Mutating a nanobody against an OmpR/PhoB-type domain

The target, an OmpR/PhoB-type domain-containing protein from Lachnospiraceae: MQNILEERVHFGKWDIEFKKKRMIYDGTEIVITDLQWDILEFLMSDSELSFSIKEIAYATNIEVYEAQIYVEELLKTIKEQTGSAIVQKNEERYSFVEITN

The starting nanobody (VHH): QVQLVESGGGLVQAGGSLRLSCAASGSISKYNLMGWYRQAPGKERELVAAIAYTSVANYADSVKGRFTISRDNAKNTVYLQMNSLKPEDTAVYYCNFSQYIYIDGEKYREEYWGKGTPVTVSS

Here is the predicted structure of the unmutated complex.
Amino acid sequence: MQNILEERVHFGKWDIEFKKKRMIYDGTEIVITDLQWDILEFLMSDSELSFSIKEIAYATNIEVYEAQIYVEELLKTIKEQTGSAIVQKNEERYSFVEITN
Amino acid sequence: QVQLVESGGGLVQAGGSLRLSCAASGSISKYNLMGWYRQAPGKERELVAAIAYTSVANYADSVKGRFTISRDNAKNTVYLQMNSLKPEDTAVYYCNFSQYIYIDGEKYREEYWGKGTPVTVSS
Repeated sequence: MQNILEERVHFGKWDIEFKKKRMIYDGTEIVITDLQWDILEFLMSDSELSFSIKEIAYATNIEVYEAQIYVEELLKTIKEQTGSAIVQKNEERYSFVEITN
Repeated sequence: QVQLVESGGGLVQAGGSLRLSCAASGSISKYNLMGWYRQAPGKERELVAAIAYTSVANYADSVKGRFTISRDNAKNTVYLQMNSLKPEDTAVYYCNFSQYIYIDGEKYREEYWGKGTPVTVSS
């Protein structure tokens, strides 16, 4: 049985290689930090759930008072590089989303 | 190793403005968080504002709309513009720098504090 975090995942315009920490959107590589990658991997580990800042901080070993900034930085970075989203914020909770459009 | 140099504190009347700055030097990754904390006499140190390398920022509720944090990444310098100052803003203000460093796939947090710069707001 293979762990999704050890393989390539493809959906919509996204191509993600977890072990290599590489993300490609519409043929263009997306650059994010190692910390941003840790946050994204956690959110994708159970794509049917949403998580609070405290839950993300605990799971990724980030100080709680820093975590909102780092999570928001991830959202901003993805939006700026793709014009799209892979993480959704709803009422102070964050979840992985496959492209809804 | 990271060194922090703060400036800009002082005495100001209520309603006035001050601008703090803090320059970081040394072994700086560009994926860091800089910010300002303050400590009034007899109180715990509290976050005032913090800003990531990408300029995503967070503010304490008590300063929103009055304080603005910004940064110049080329100089590794963070600024805190403090407007509409109140006596309750009187405190020692500390620059904070933190970064996460990955060594052999393991994550480590480094944190550095400035010496503090006093701000006194008189009525």

The site is a largely helical target surface, where acidic Asp38, Glu66 and Glu73 lie among the greasier Leu35, Tyr65, Ile69 and Tyr70, alongside loop residues Thr33 and Thr60 to Glu63. Numbering runs sequentially along each chain, without an antibody scheme.

Nothing here is measured: every structure and binding outcome is computed. Each candidate mutates the parent, the best nanobody so far, and replaces it only when predicted to bind better.

1. Problem: Does Y102S reduce binding to the target? Solution: Yes, it reduces predicted binding. In CDR3, Tyr102 rests against target Asp34 and hydrogen-bonds to Asp38. Serine keeps a hydroxyl but probably lacks the reach, and the candidate cannot be placed reliably on the target.

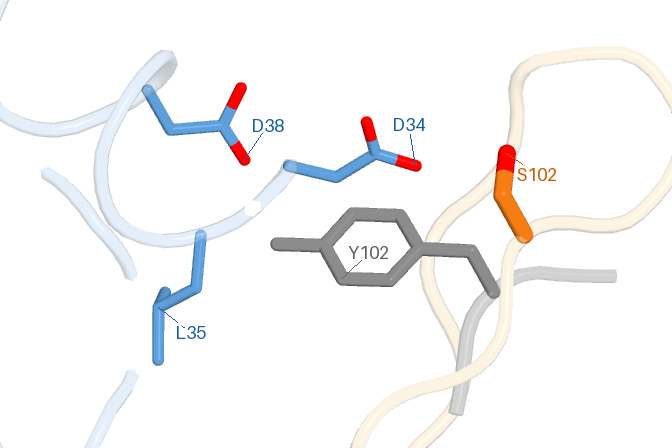
Y102S near target Asp34, Leu35 and Asp38, with the old side chain gray, the new one orange and target residues blue. Dashes in these pictures mark polar contacts in a single prediction; the discussion ignores those that don't recur across predictions.

2. Problem: Consider K107T. Does it raise, lower or preserve binding? Solution: It lowers it sharply in the prediction. CDR3's Lys107 forms a salt bridge with target Asp38, hydrogen-bonds to the Thr60 backbone and touches Asn61. Short, neutral threonine seems unable to substitute, and no dependable binding arrangement emerges.

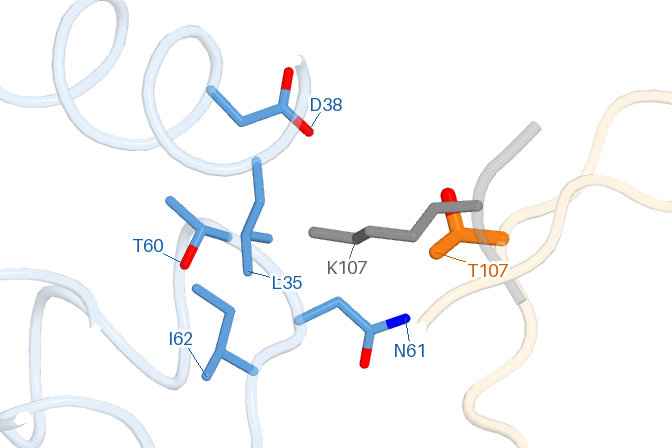
K107T overlaid on the parent's pose, near target Asp38, Thr60 and Asn61.

3. Problem: Would L33M with Y102W be a step backward? Solution: Yes, modelled binding worsens greatly. CDR1's Leu33 sits against target Glu66 and Ile69. Methionine is longer and more flexible, while tryptophan enlarges position 102 and removes the hydroxyl suited to target Asp38. The docking becomes uncertain, and either mutation could be responsible.

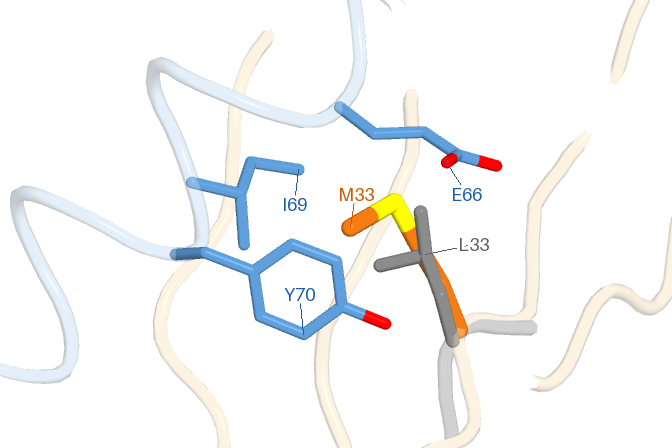
L33M near target Glu66, Ile69 and Tyr70.

4. Problem: Where does L33F with A52H land relative to the parent? Solution: Far below it in predicted binding. Leu33 and CDR2's Ala52, which only grazes target Ile69 and Glu73, both become rings. They may crowd the helix, but without a trustworthy model of the complex that remains a guess.

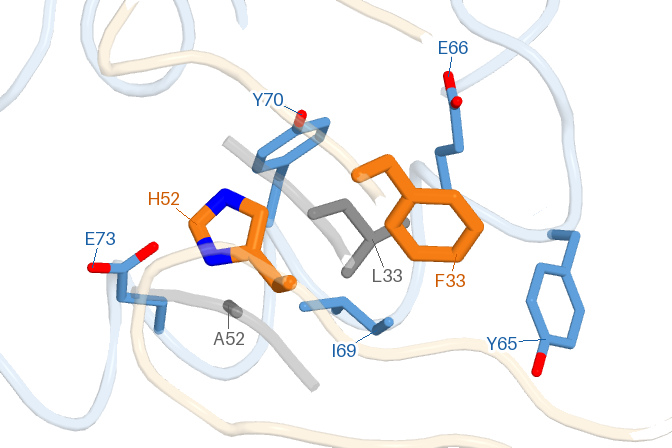
L33F and A52H near target Glu66, Ile69 and Glu73.

5. Problem: Suppose someone swaps in K30A and A52S. Is that an upgrade? Solution: Yes, a predicted upgrade, and both enter the parent. CDR1 position 30 has no lasting target contact either way. Ser52 adds a hydrogen bond to target Glu73, a plausible but unisolated cause. The binder's Leu47 and Ala50 also settle against target Tyr65, while CDR3 loses contacts with Glu63 and Glu66.

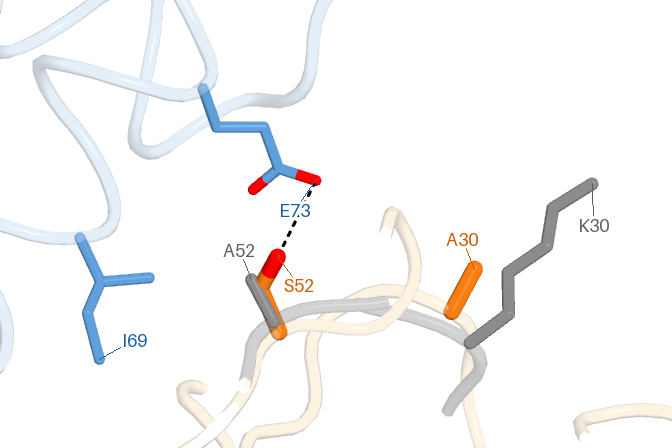
A52S and K30A, with target Ile69 and Glu73.

6. Problem: Does S98V reduce binding? Solution: No, it increases computed binding and is kept. Both residues at this CDR3 position merely brush target Tyr65 and Glu66, so direct contacts do not explain the gain. Elsewhere, binder Asn58 and Tyr102 gain hydrogen bonds to target Gln68 and the Leu35 backbone respectively, while binder Arg109 loses one to Tyr65.

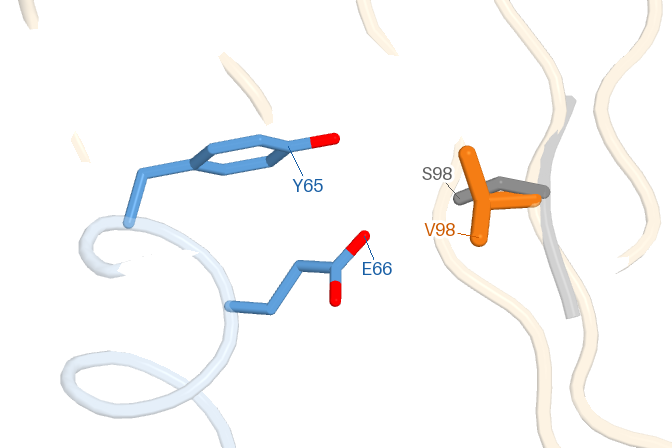
S98V near target Tyr65 and Glu66.

7. Problem: Consider Y100V. Does it raise, lower or preserve binding? Solution: It lowers predicted binding steeply. CDR3's Tyr100 lies against target Leu35, Ile62 and Glu66 and hydrogen-bonds to that glutamate. Valine lacks both ring and hydroxyl, probably leaving this space unfilled, and the candidate finds no convincing position.

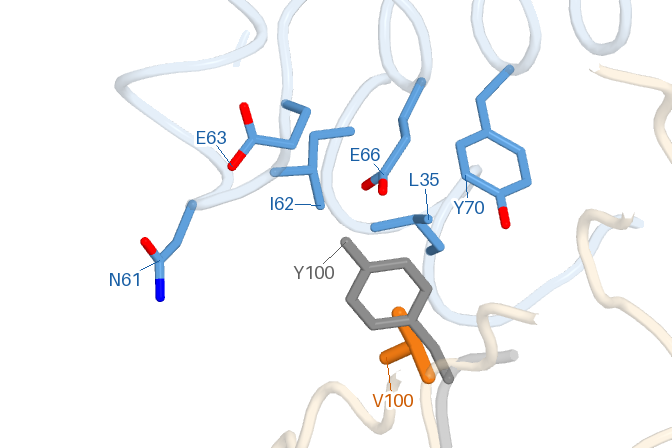
Y100V near target Leu35, Ile62 and Glu66.

8. Problem: Would T54S with A57N be a step backward? Solution: Yes, expected binding worsens. In CDR2, Ser54 keeps threonine's side-chain hydrogen bond to target Glu73 but loses its backbone bond to that residue. Asn57 gives up alanine's faint touch on target Ile69. Binder Asn58 also releases Gln68, although Lys107 regains a salt bridge to target Asp38. Neither mutation can be singled out.

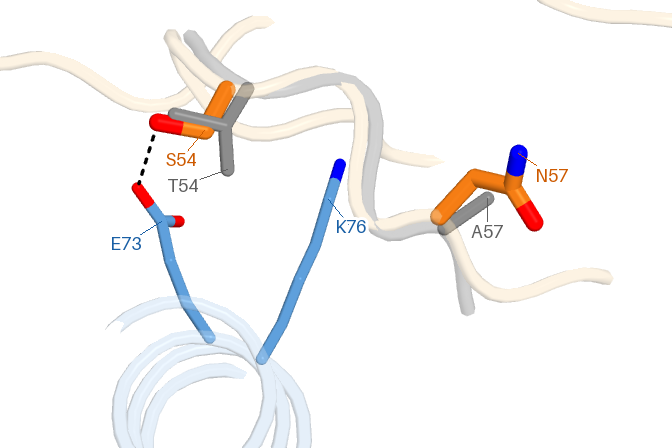
T54S and A57N, with target Glu73 and Lys76.

9. Problem: Where does Y31D land relative to the parent? Solution: Above it in predicted binding, making it the new parent. CDR1's Tyr31 simply leans on target Thr33. Asp31 touches Thr33 and Leu35, hydrogen-bonds to Thr33 and the Leu35 backbone, and bonds through its own backbone to target Tyr70. A compact hydrogen-bond acceptor apparently suits this spot near the start of a helix, despite the target's acidity.

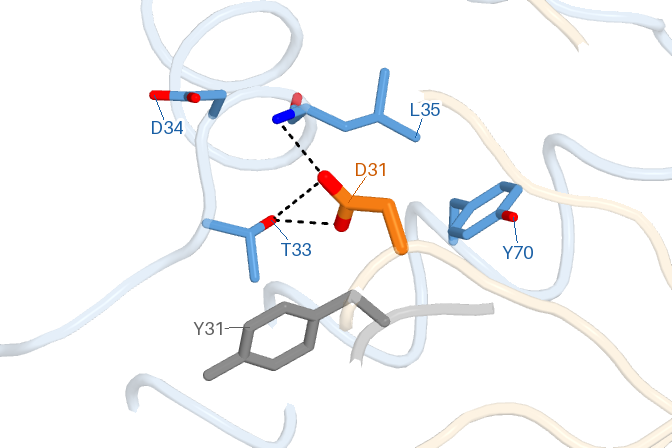
Y31D near target Thr33, Leu35 and Tyr70.

10. Problem: Suppose someone swaps in L33I and R109Y. Is that an upgrade? Solution: No, a predicted downgrade. Ile33 retains leucine's packing against target Glu66, Ile69 and Tyr70. In CDR3, Tyr109 replaces arginine's salt bridge to target Glu66 with a neutral hydrogen bond, and binder Tyr100 loses its hold on that glutamate. The missing charge is a likely but unproven cause.

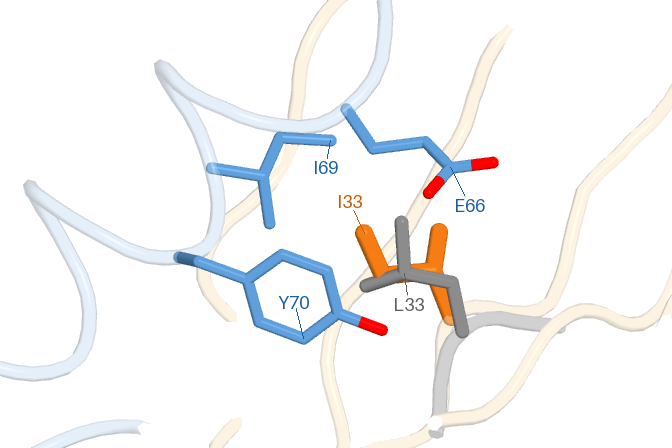
L33I near target Glu66, Ile69 and Tyr70.

11. Problem: Does N32Y reduce binding? Solution: Yes, modelled binding falls. Asparagine and tyrosine at this CDR1 position both just skim target Tyr70. The larger ring adds no interaction, and the contacts leave the decline unexplained.

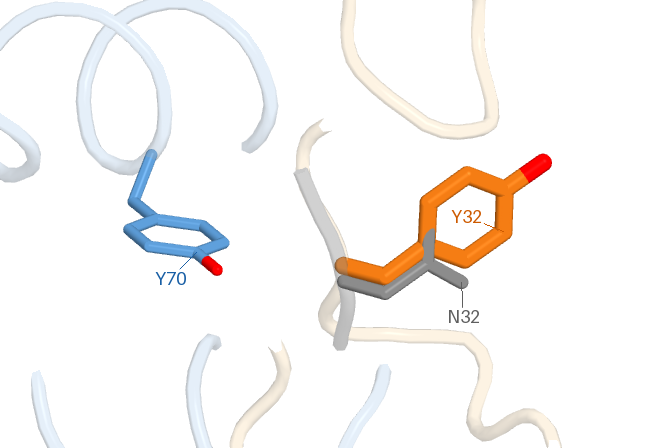
N32Y near target Tyr70.

12. Problem: Consider S55L with Y100R. Do they raise, lower or preserve binding? Solution: They lower it greatly in the prediction. CDR2's Leu55 loses serine's light contact with target Lys76. Arg100 forms a salt bridge with target Glu66 and still touches Ile62, but abandons tyrosine's packing on Leu35 and Tyr70. Charge seems a poor substitute for the ring, though S55L may contribute.

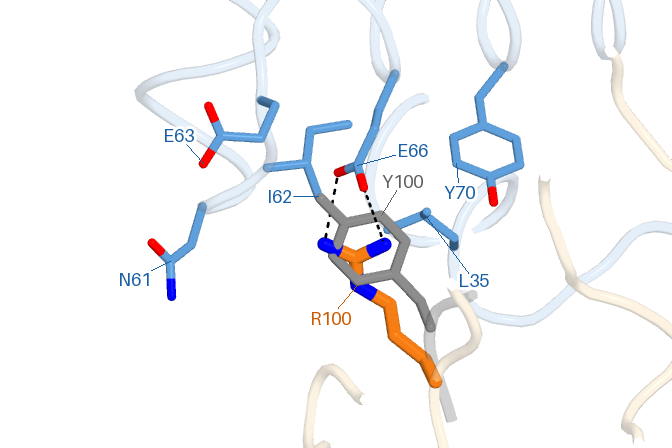
Y100R near target Leu35, Ile62, Glu66 and Tyr70.

13. Problem: Would Y53R with N58L be a step backward? Solution: No, a predicted step forward, and both CDR2 mutations are kept. Arg53, like the tyrosine before it, stays at the fringe near target Glu73. Whereas Asn58 touches only target Ile69, Leu58 spans Tyr65, Gln68 and Ile69, and framework Leu47 rejoins it on Tyr65. Broader hydrophobic packing probably helps, though arginine's charge may too.

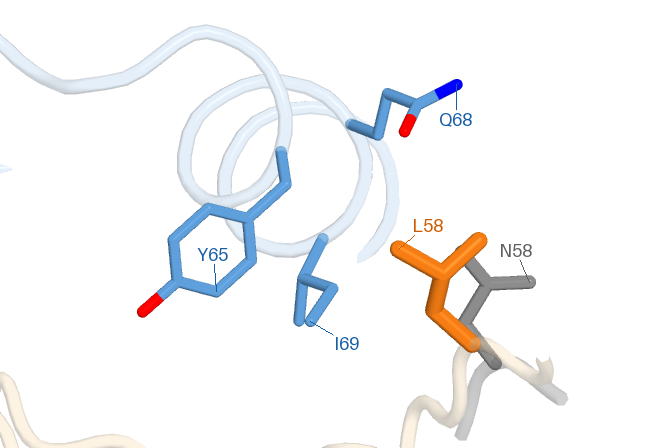
N58L near target Tyr65, Gln68 and Ile69.

14. Problem: Where does L58Y with Y100P land relative to the parent? Solution: Below it in computed binding. Tyr58 keeps leucine's partners, but Pro100 scarcely reaches target Tyr70 and loses Leu35, Ile62 and Glu66. Binder Asp31 also ends up near like-charged target Glu73. Losing the Tyr100 ring is the likelier cause, consistent with the earlier replacements.

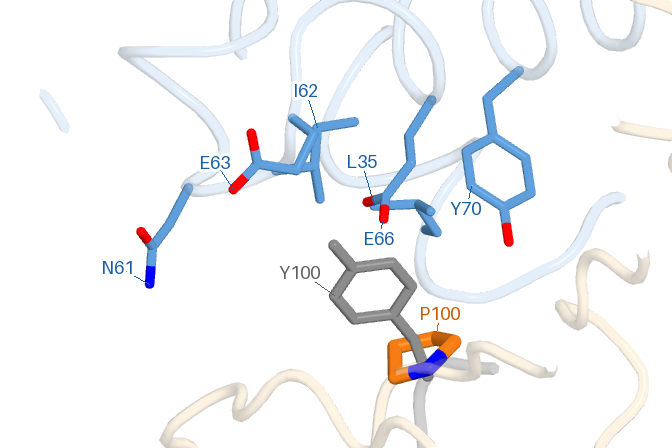
Y100P near target Leu35, Ile62, Glu66 and Tyr70.

15. Problem: Suppose someone swaps in A50G. Is that an upgrade? Solution: No, more of a wash in the prediction, so the parent stays. CDR2's Ala50 only grazes target Tyr65 and Ile69, and glycine still grazes Ile69. The methyl group appears to contribute little.

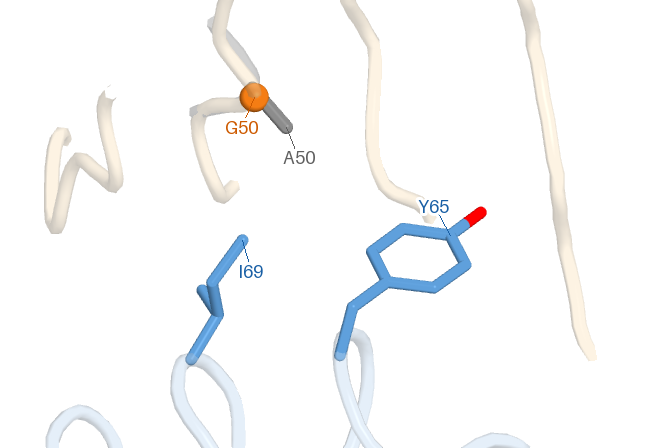
A50G near target Tyr65 and Ile69.

16. Problem: Does T54Q reduce binding? Solution: No, predicted binding holds, and the parent is unchanged. Gln54 preserves the backbone hydrogen bonds to target Glu73 and Lys76 while trading threonine's side-chain bond to Glu73 for one to Thr77. Binder Arg53 adds a backbone bond to Glu73. The exchange seems roughly even.

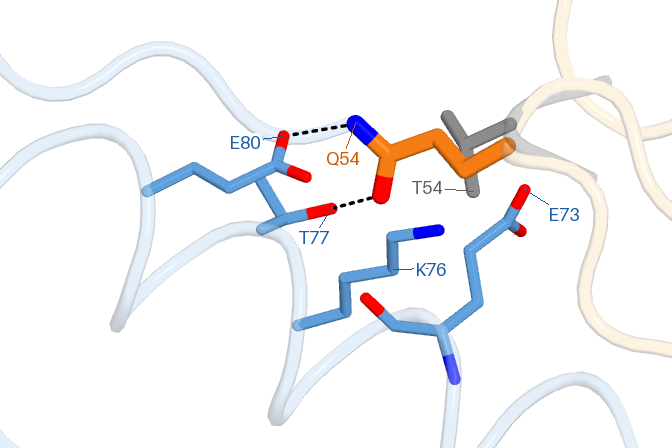
T54Q near target Glu73, Lys76 and Thr77.

17. Problem: Consider N32V with R53T. Do they raise, lower or preserve binding? Solution: They lower expected binding. Asn32 now bonds through its backbone to target Tyr70, a link Val32 loses, while Thr53 stays marginal beside target Glu73. Binder Asp31 also loses its hydrogen bonds to Thr33 and Leu35. A disturbed CDR1 may explain this, but the mutations are not separated.

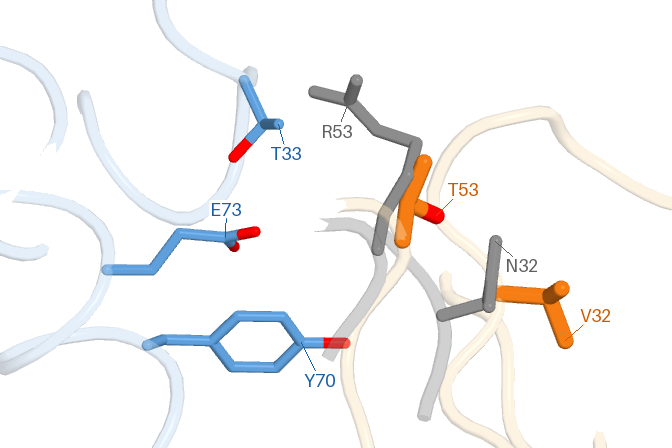
R53T and N32V, with target Thr33, Tyr70 and Glu73.

18. Problem: Would V56I with K107D be a step backward? Solution: Yes, predicted binding worsens severely. CDR2's Ile56 keeps valine's packing on target Ile69, Glu72 and Glu73 and adds Lys76. Asp107 loses lysine's hydrogen bonds to the target's Thr60 and Asn61 backbone, and binder Tyr102 lets go of Asp38. As with K107T, losing the long, positive side chain is the likely problem.

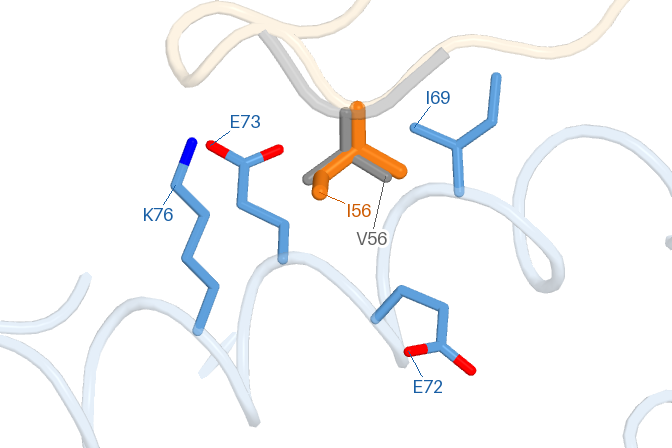
V56I near target Ile69, Glu72, Glu73 and Lys76.

The best design is candidate 13, carrying K30A, Y31D, A52S, Y53R, N58L and S98V. It is predicted to bind far better than the start, with a confidently modelled interface.

Its sequence: QVQLVESGGGLVQAGGSLRLSCAASGSISADNLMGWYRQAPGKERELVAAISRTSVALYADSVKGRFTISRDNAKNTVYLQMNSLKPEDTAVYYCNFVQYIYIDGEKYREEYWGKGTPVTVSS

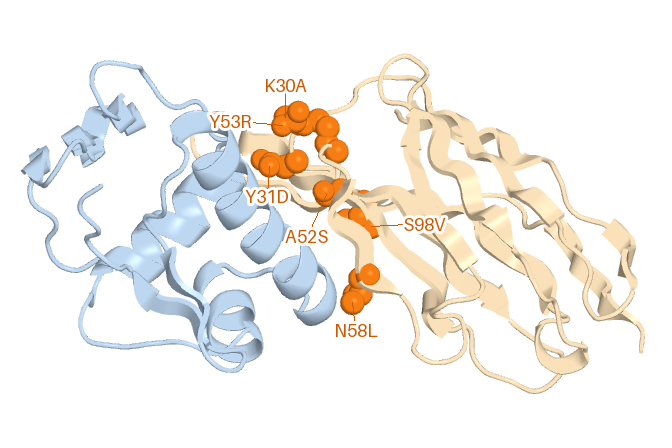
The final complex, with the target pale blue, the binder pale orange and side chains that differ from the start as orange spheres.

What does this target want? In CDR3, the predictions favor Tyr100 filling the space among target Leu35, Ile62, Glu66 and Tyr70, Tyr102 reaching Asp38, and Lys107 meeting the Thr60 and Asn61 backbone. Arg109, paired with target Glu66, also looks worth keeping.

In CDR1, they favor Asp31 hydrogen-bonding around target Thr33 and Leu35, with Asn32 retained. Along the target helix, they favor aliphatic binder residues at 33, 56 and 58 around Ile69, plus small polar Ser52 and Thr54 facing Glu73, though much of this evidence comes from paired mutations. Gly50 and Gln54 are each tolerated.

The predictions argue against replacing the CDR3 tyrosines, removing the positive charge at 107, or introducing rings at 32, or at 33 and 52 together.